# Designing a nanobody against arsenate reductase

The target is a bacterial arsenate reductase, an enzyme that converts arsenate to arsenite. The site spans helices and loops, and mixes acidic, polar and hydrophobic side chains.

Target sequence: MSATPKVKIYHNPECGTSRNTLALIRNANIEPEIIEYLVNPPSKSELIQLIADAGLTVREAIRKNVDAYHDLELERDDWMDEQLLDFMLQHPILINRPFVVTELGTRLSRPSLK

Starting nanobody sequence: QVQLVETGGGLVQAGGSLRLSCATSGFTVSTYPTGWYRQAPGKERELVASIFTSGRPYYADSVKGRFTISRDNAKNTISLEMNSLKPDDTAVYYCNILGSGYYSANNWGQGTQVTVSS

Folding the sequences together gives this model.
């Protein structure tokens, strides 16, 4: 038997893009490891690795259309990456979604990002 | 020159209160997010309260409901009112600018010692 592909999805079940991505994985007959990052956020080192593996800047990994983004004034351009990461871990709603990890690589599955 | 000077610390019994003050100069306090950090012996410095340019505060879970941060733009000061103090609040308290690498990394003051006895 060939090995079943290993897929991990950082999932928000209240997000349409995240649900659609999960459905596409399942329609390919793959049951992914589902990480509900709002309940079980990644460690700081894990988050750093996800962003780097996806080929993104820290800012590209931040969800902008949420109250926390505006309340923490994250649009200011004088935040250091370490501070942005700390905010994302303290406020996991700020983590953009879904990140999908496969044997072929990591990506953030958003319409505006490839 | 950016300068931040902390005052108001002291020895207090558990359940007591203190008010810390941060005198700032060299920047306009209302134009930067600012906050209070604390550092207990052998531990890393941690952010406990912040106040954003909008005036919106943020608090670490360990102090929420007990600490209140405020800003006086005319006096260029930031204050931390600490109520219901616990022995675990014992630390040196520092204020600083958040966010700006230009200002934050090199501006730490001497801090002010808060000691909470049981």

Residues are numbered sequentially along each chain, not by an antibody scheme. All structures and effects on binding here are computed, not measured.

The nanobody meets the target through its three binding loops. CDR1 lies by the target's Arg76 and Trp79, CDR2 by Asp71 to Glu73, Trp79, Gln90 and His91, and CDR3 by Asp78 to Gln83. Each design adds mutations to the reference, the best design so far, which is initially the starting nanobody.

## The glycines of CDR3

The binder's Gly99 grazes the target's Asp78, Trp79, Met80 and Gln83. Would a design with proline in place of Gly99 improve on the reference?

Prediction: No, it is a large setback, with no reliable bound pose. Proline restricts the backbone and removes its amide hydrogen, and this closely placed loop may tolerate neither change.

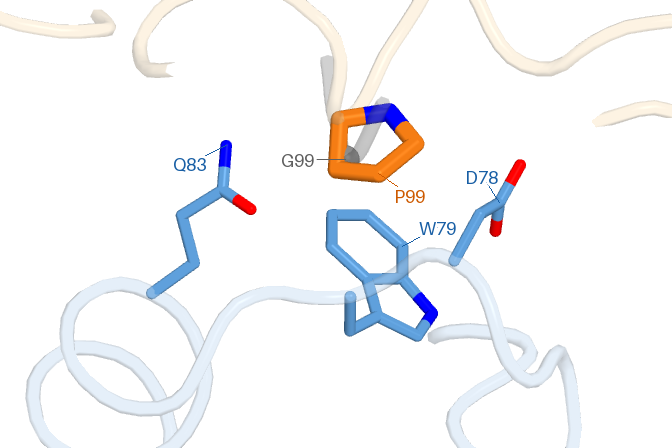
Proline in place of Gly99 near Asp78, Trp79 and Gln83, with the old side chain gray, the new one orange and target residues blue. Only one of the repeated predictions is pictured each time, with dashes for its possible hydrogen bonds; a bond that most other predictions lack is treated as absent in the text.

Gly101, further along the binder's loop, brushes the target's Asp78 and Met80. Is phenylalanine in place of Gly101 expected to strengthen or weaken binding?

Prediction: It weakens binding greatly, and no convincing complex forms. A large nonpolar ring is probably a poor neighbor for the carboxylate of Asp78.

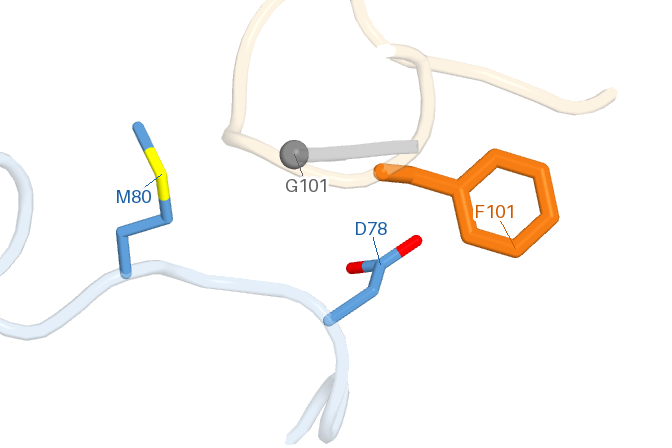
Phenylalanine in place of Gly101, overlaid on the reference pose beside the target's Asp78 and Met80.

## The edge of CDR2 and the outer part of CDR3

The binder's Arg56 rests against the target's Asp71 and forms a salt bridge with it. Would tyrosine in place of Arg56 tighten or loosen the grip?

Prediction: It loosens it sharply, leaving the pose uncertain. Tyrosine cannot supply the positive charge, on which this version of the interface may depend.

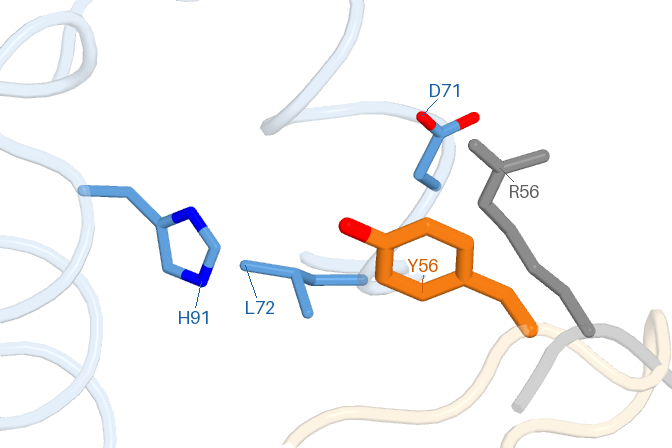
Tyrosine in place of Arg56, with the target's Asp71, Leu72 and His91.

Tyr103 in CDR3 makes no lasting contact with the target. With glycine in place of Tyr103, how does the binder compare with the reference?

Prediction: It binds better, and becomes the reference. Gly103 makes no steady contact either, but the binder's Ser100 gains hydrogen bonds to the backbone of the target's Asp78, through both its own backbone and its side chain. Removing the ring, or adding flexibility, may let the loop settle against the target.

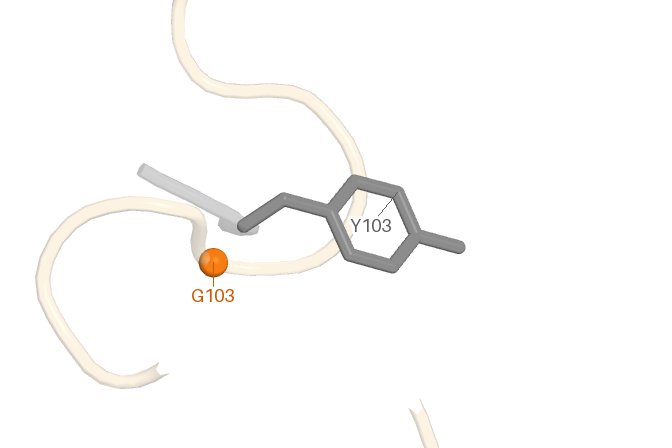
Glycine in place of Tyr103, with no target residue close enough to be drawn.

In this reference, the binder's Arg56 keeps its packing and salt bridge with the target's Asp71. Would phenylalanine in place of Arg56 make a better binder?

Prediction: No, a much poorer one, without a dependable pose. As with tyrosine, the ring apparently cannot make up for the lost charge pair in these surroundings.

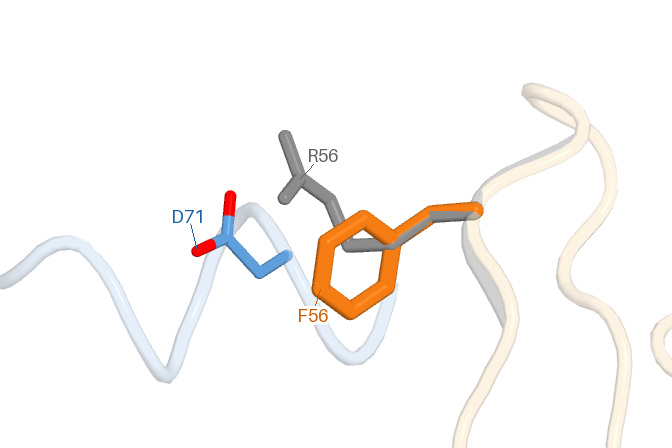
Phenylalanine in place of Arg56, overlaid on the reference pose beside the target's Asp71.

## Along CDR3 and across to CDR1

The binder's Gly99 lightly touches the target's Asp78, Trp79 and Gln83, while Ser100 hydrogen-bonds to the backbone of Asp78. Do glutamine in place of Gly99 and glycine in place of Ser100 together strengthen or weaken binding?

Prediction: They weaken it severely, and no clear pose emerges. Glutamine may crowd the target, and glycine lacks the serine's bonding hydroxyl. Either mutation could be responsible.

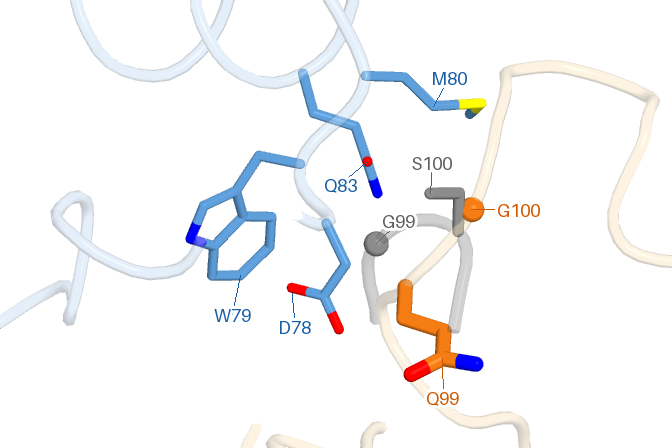
Glutamine in place of Gly99 and glycine in place of Ser100, overlaid on the reference pose near the target's Asp78, Trp79, Met80 and Gln83.

The binder's Ser104 has no steady partner on the target. Would threonine in place of Ser104 tighten or loosen the hold?

Prediction: It loosens it greatly, and the binder has no reliable placement. The contacts do not explain why one added methyl group should cost so much.

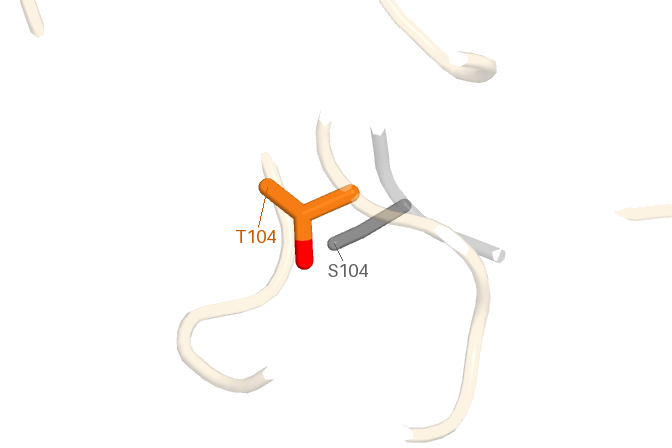
Threonine in place of Ser104, with no target residue near enough to show.

The binder's Gly101 now only skims the target's Asp78. How does a design with threonine in place of Gly101 compare?

Prediction: It binds comparably, so the reference stays. Thr101 packs against Asp78 and hydrogen-bonds to it. A small polar side chain seems to fit where phenylalanine does not, though the new bond may only repay the cost of displacing water or stiffening the loop.

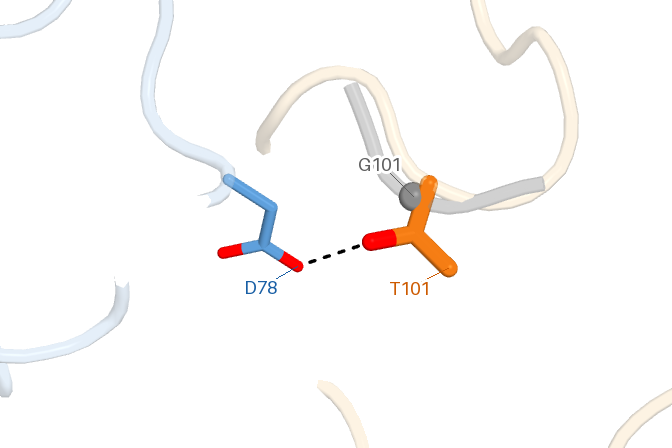
Threonine in place of Gly101 beside the target's Asp78.

Thr31 in CDR1 makes a backbone hydrogen bond with the target's Arg76, and the binder's Gly99 grazes Asp78, Trp79 and Gln83. Would serine in place of Thr31, with arginine in place of Gly99, be an improvement?

Prediction: No, it is a major setback, with no trustworthy pose. The two mutations are not separated, but serine could in principle keep a backbone bond. Crowding at position 99 is the likelier cause, and would also fit the proline and glutamine designs.

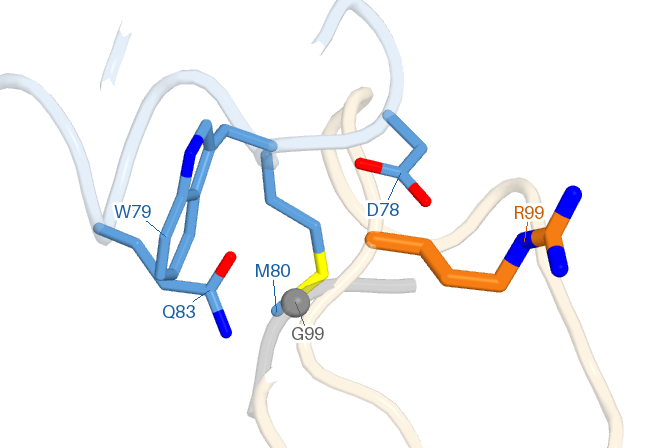
Arginine in place of Gly99, with the target's Asp78, Trp79, Met80 and Gln83.

## From Asp71 to the surface around Trp79

The binder's Arg56 still lies against the target's Asp71 in a salt bridge. Is leucine in place of Arg56 expected to strengthen or weaken binding?

Prediction: It weakens binding substantially. Leu56 packs against Asp71, but the salt bridge is gone, and the side chain of the binder's Ser100 loses its hydrogen bond to the target's Asp78 backbone. A change in CDR2 thus seems to disturb how CDR3 sits.

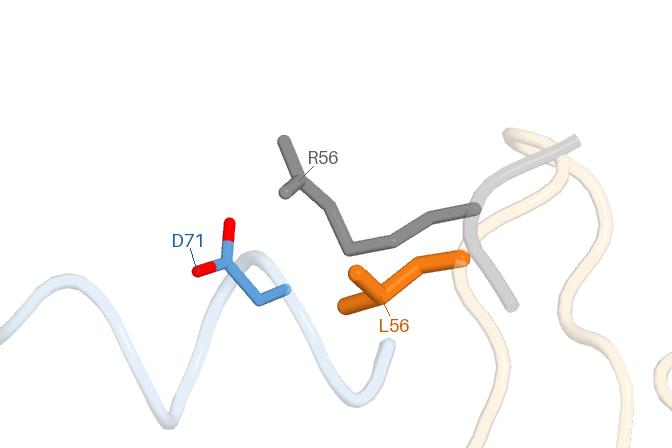
Leucine in place of Arg56 beside the target's Asp71.

Phe52 in CDR2 nestles against the target's Leu72, Glu73 and Trp79. Would isoleucine in place of Phe52 tighten or loosen the grip?

Prediction: It loosens it markedly, and no credible pose remains. Isoleucine is also hydrophobic, but it is shorter and branched, and probably cannot span these residues as a flat ring does.

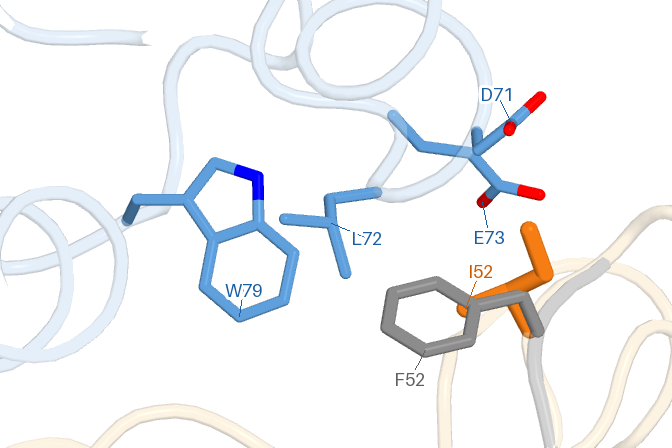
Isoleucine in place of Phe52, overlaid on the reference pose with the target's Asp71, Leu72, Glu73 and Trp79.

The same ring has an acidic target neighbor, Glu73, alongside Leu72 and Trp79. With lysine in place of Phe52, how does the binder compare?

Prediction: It binds far worse, again without a settled pose. Any attraction to Glu73 seems too little to offset losing the ring and putting a charge beside nonpolar groups. Both replacements point to a need for aromatic shape.

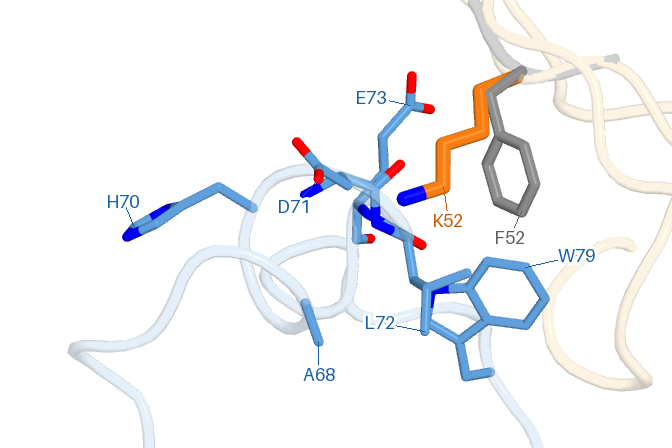
Lysine in place of Phe52, overlaid on the reference pose near target residues including Asp71, Leu72, Glu73 and Trp79.

Leu98 in CDR3 leans on the target's Trp79. Would a design with arginine in place of Leu98 be a step up?

Prediction: No, it is a long step down, and the complex is poorly defined. Arginine can stack on tryptophan, but here its length and charge probably disrupt a compact hydrophobic contact.

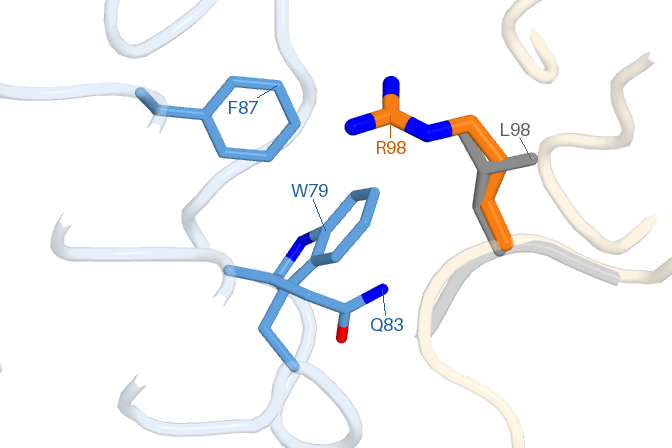
Arginine in place of Leu98, overlaid on the reference pose with the target's Trp79, Gln83 and Phe87.

Pro33 in CDR1 sits against the target's Arg76 and Trp79. Does glutamine in place of Pro33 strengthen or weaken binding?

Prediction: It weakens it heavily, with no secure pose. Proline offers a small, rigid, nonpolar surface, which a flexible polar chain is unlikely to reproduce.

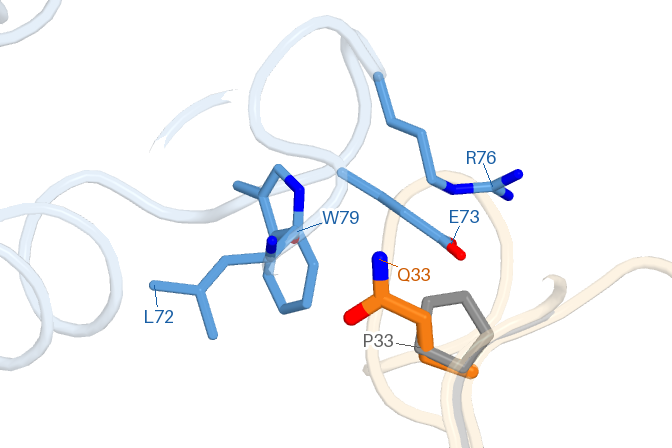
Glutamine in place of Pro33, overlaid on the reference pose with the target's Leu72, Glu73, Arg76 and Trp79.

## The His91 side and the surrounding loops

In the reference, the binder's Tyr58 only brushes the target's Gln90 and His91, and Gly101 grazes Asp78. Would aspartate in place of Tyr58, together with threonine in place of Gly101, tighten or loosen the hold?

Prediction: They tighten it, and both are carried into the new reference. Asp58 packs against the target's Leu72 and His91 and hydrogen-bonds to His91, while Thr101 hydrogen-bonds to Asp78. Threonine alone makes little difference, so the gain probably comes from Asp58, alone or in concert with it. A short carboxylate may suit the histidine better than a loosely held ring.

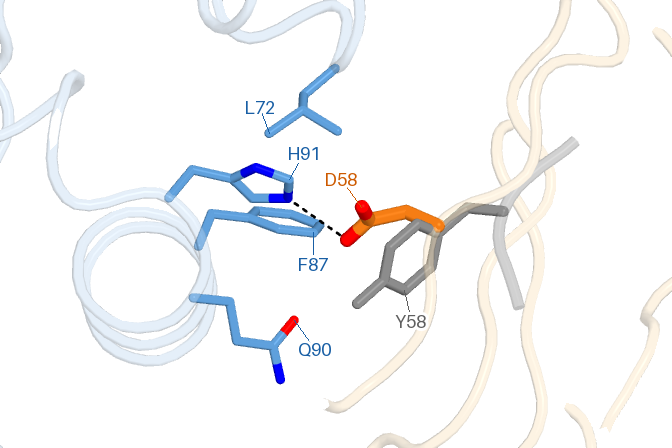
Aspartate in place of Tyr58, with the target's Leu72, Phe87, Gln90 and His91.

The binder's Arg56 retains its packing and salt bridge with the target's Asp71. With phenylalanine in place of Arg56 in this reference, how does the design compare?

Prediction: It binds better, and takes over as the reference. Phe56 packs against Asp71 with no salt bridge. The same mutation is very damaging without Asp58 and Thr101, so their hydrogen bonds may anchor the binder enough to make the charge dispensable. The contacts do not show why the ring then outperforms arginine.

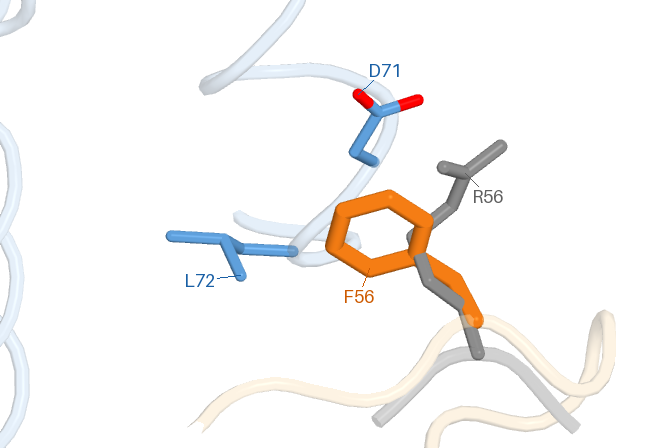
Phenylalanine in place of Arg56, with the target's Asp71 and Leu72.

The binder's Ser104 still has no lasting target contact. Would threonine in place of Ser104 improve on this reference?

Prediction: No, it is a lateral change, and serine stays. Thr104 makes no steady contact either. The earlier penalty is absent, perhaps because a better-anchored interface tolerates small disturbances.

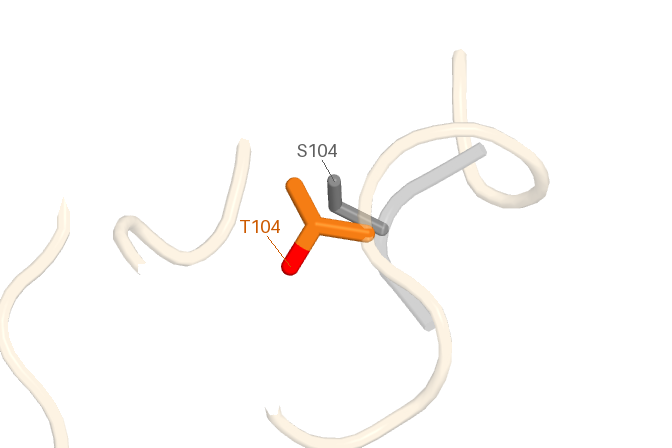
Threonine in place of Ser104, with no target residue within drawing distance.

The binder's Pro33 continues to rest on the target's Arg76 and Trp79. Is aspartate in place of Pro33 expected to strengthen or weaken binding?

Prediction: It weakens it greatly, and no reliable pose is found. Aspartate could in principle pair with Arg76, but like glutamine it removes the rigid nonpolar ring, which appears to matter more.

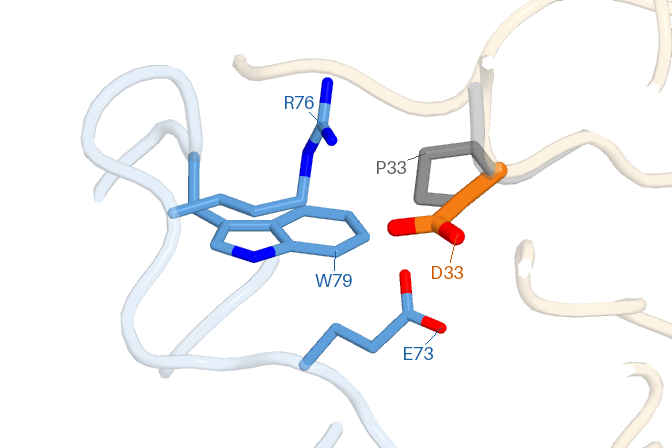
Aspartate in place of Pro33, overlaid on the reference pose with the target's Glu73, Arg76 and Trp79.

## What the target asks of a binder

The best design overall carries phenylalanine in place of Arg56, aspartate in place of Tyr58, threonine in place of Gly101 and glycine in place of Tyr103. It is predicted to bind far better than the starting nanobody, with moderate confidence in the modelled interface.

Final sequence: QVQLVETGGGLVQAGGSLRLSCATSGFTVSTYPTGWYRQAPGKERELVASIFTSGFPDYADSVKGRFTISRDNAKNTISLEMNSLKPDDTAVYYCNILGSTYGSANNWGQGTQVTVSS

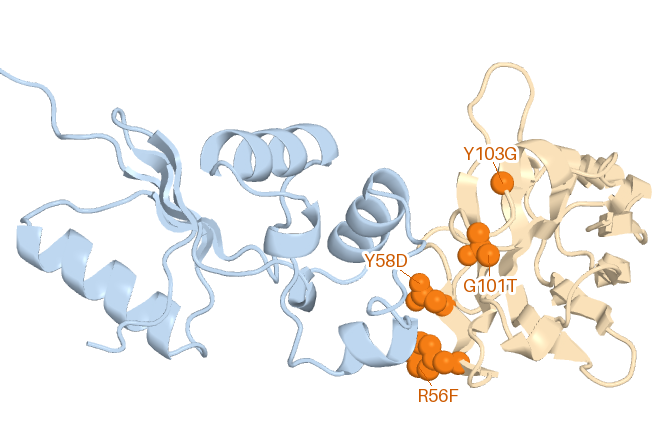
The whole final complex, with the target pale blue, the binder pale orange and the side chains that differ from the start as orange spheres.

The predictions favor a nonpolar core around the target's Trp79. The binder supplies it with rigid Pro33, aliphatic Leu98 and aromatic Phe52, which in the final complex also meets Leu72, Glu73 and Phe87.

Around that core they favor short polar residues. The binder's Asp58 hydrogen-bonds to the target's His91, and Ser100 and Thr101 to Asp78. Thr53 and Ser54 bond to Glu73, and framework Asp61 to Gln90, though no mutation tests these three. Glycine is favored at binder position 99, which makes a backbone hydrogen bond with the target's Gln83, and at 103, where it seems to help indirectly. Opposite the target's Asp71, position 56 does best with arginine until Asp58 and Thr101 are present, and then with phenylalanine.

The predictions argue against polar or charged replacements in the core, loss of the ring at 52, a side chain at 99, a large ring at 101, and giving up the Asp71 salt bridge before the surrounding hydrogen bonds are in place.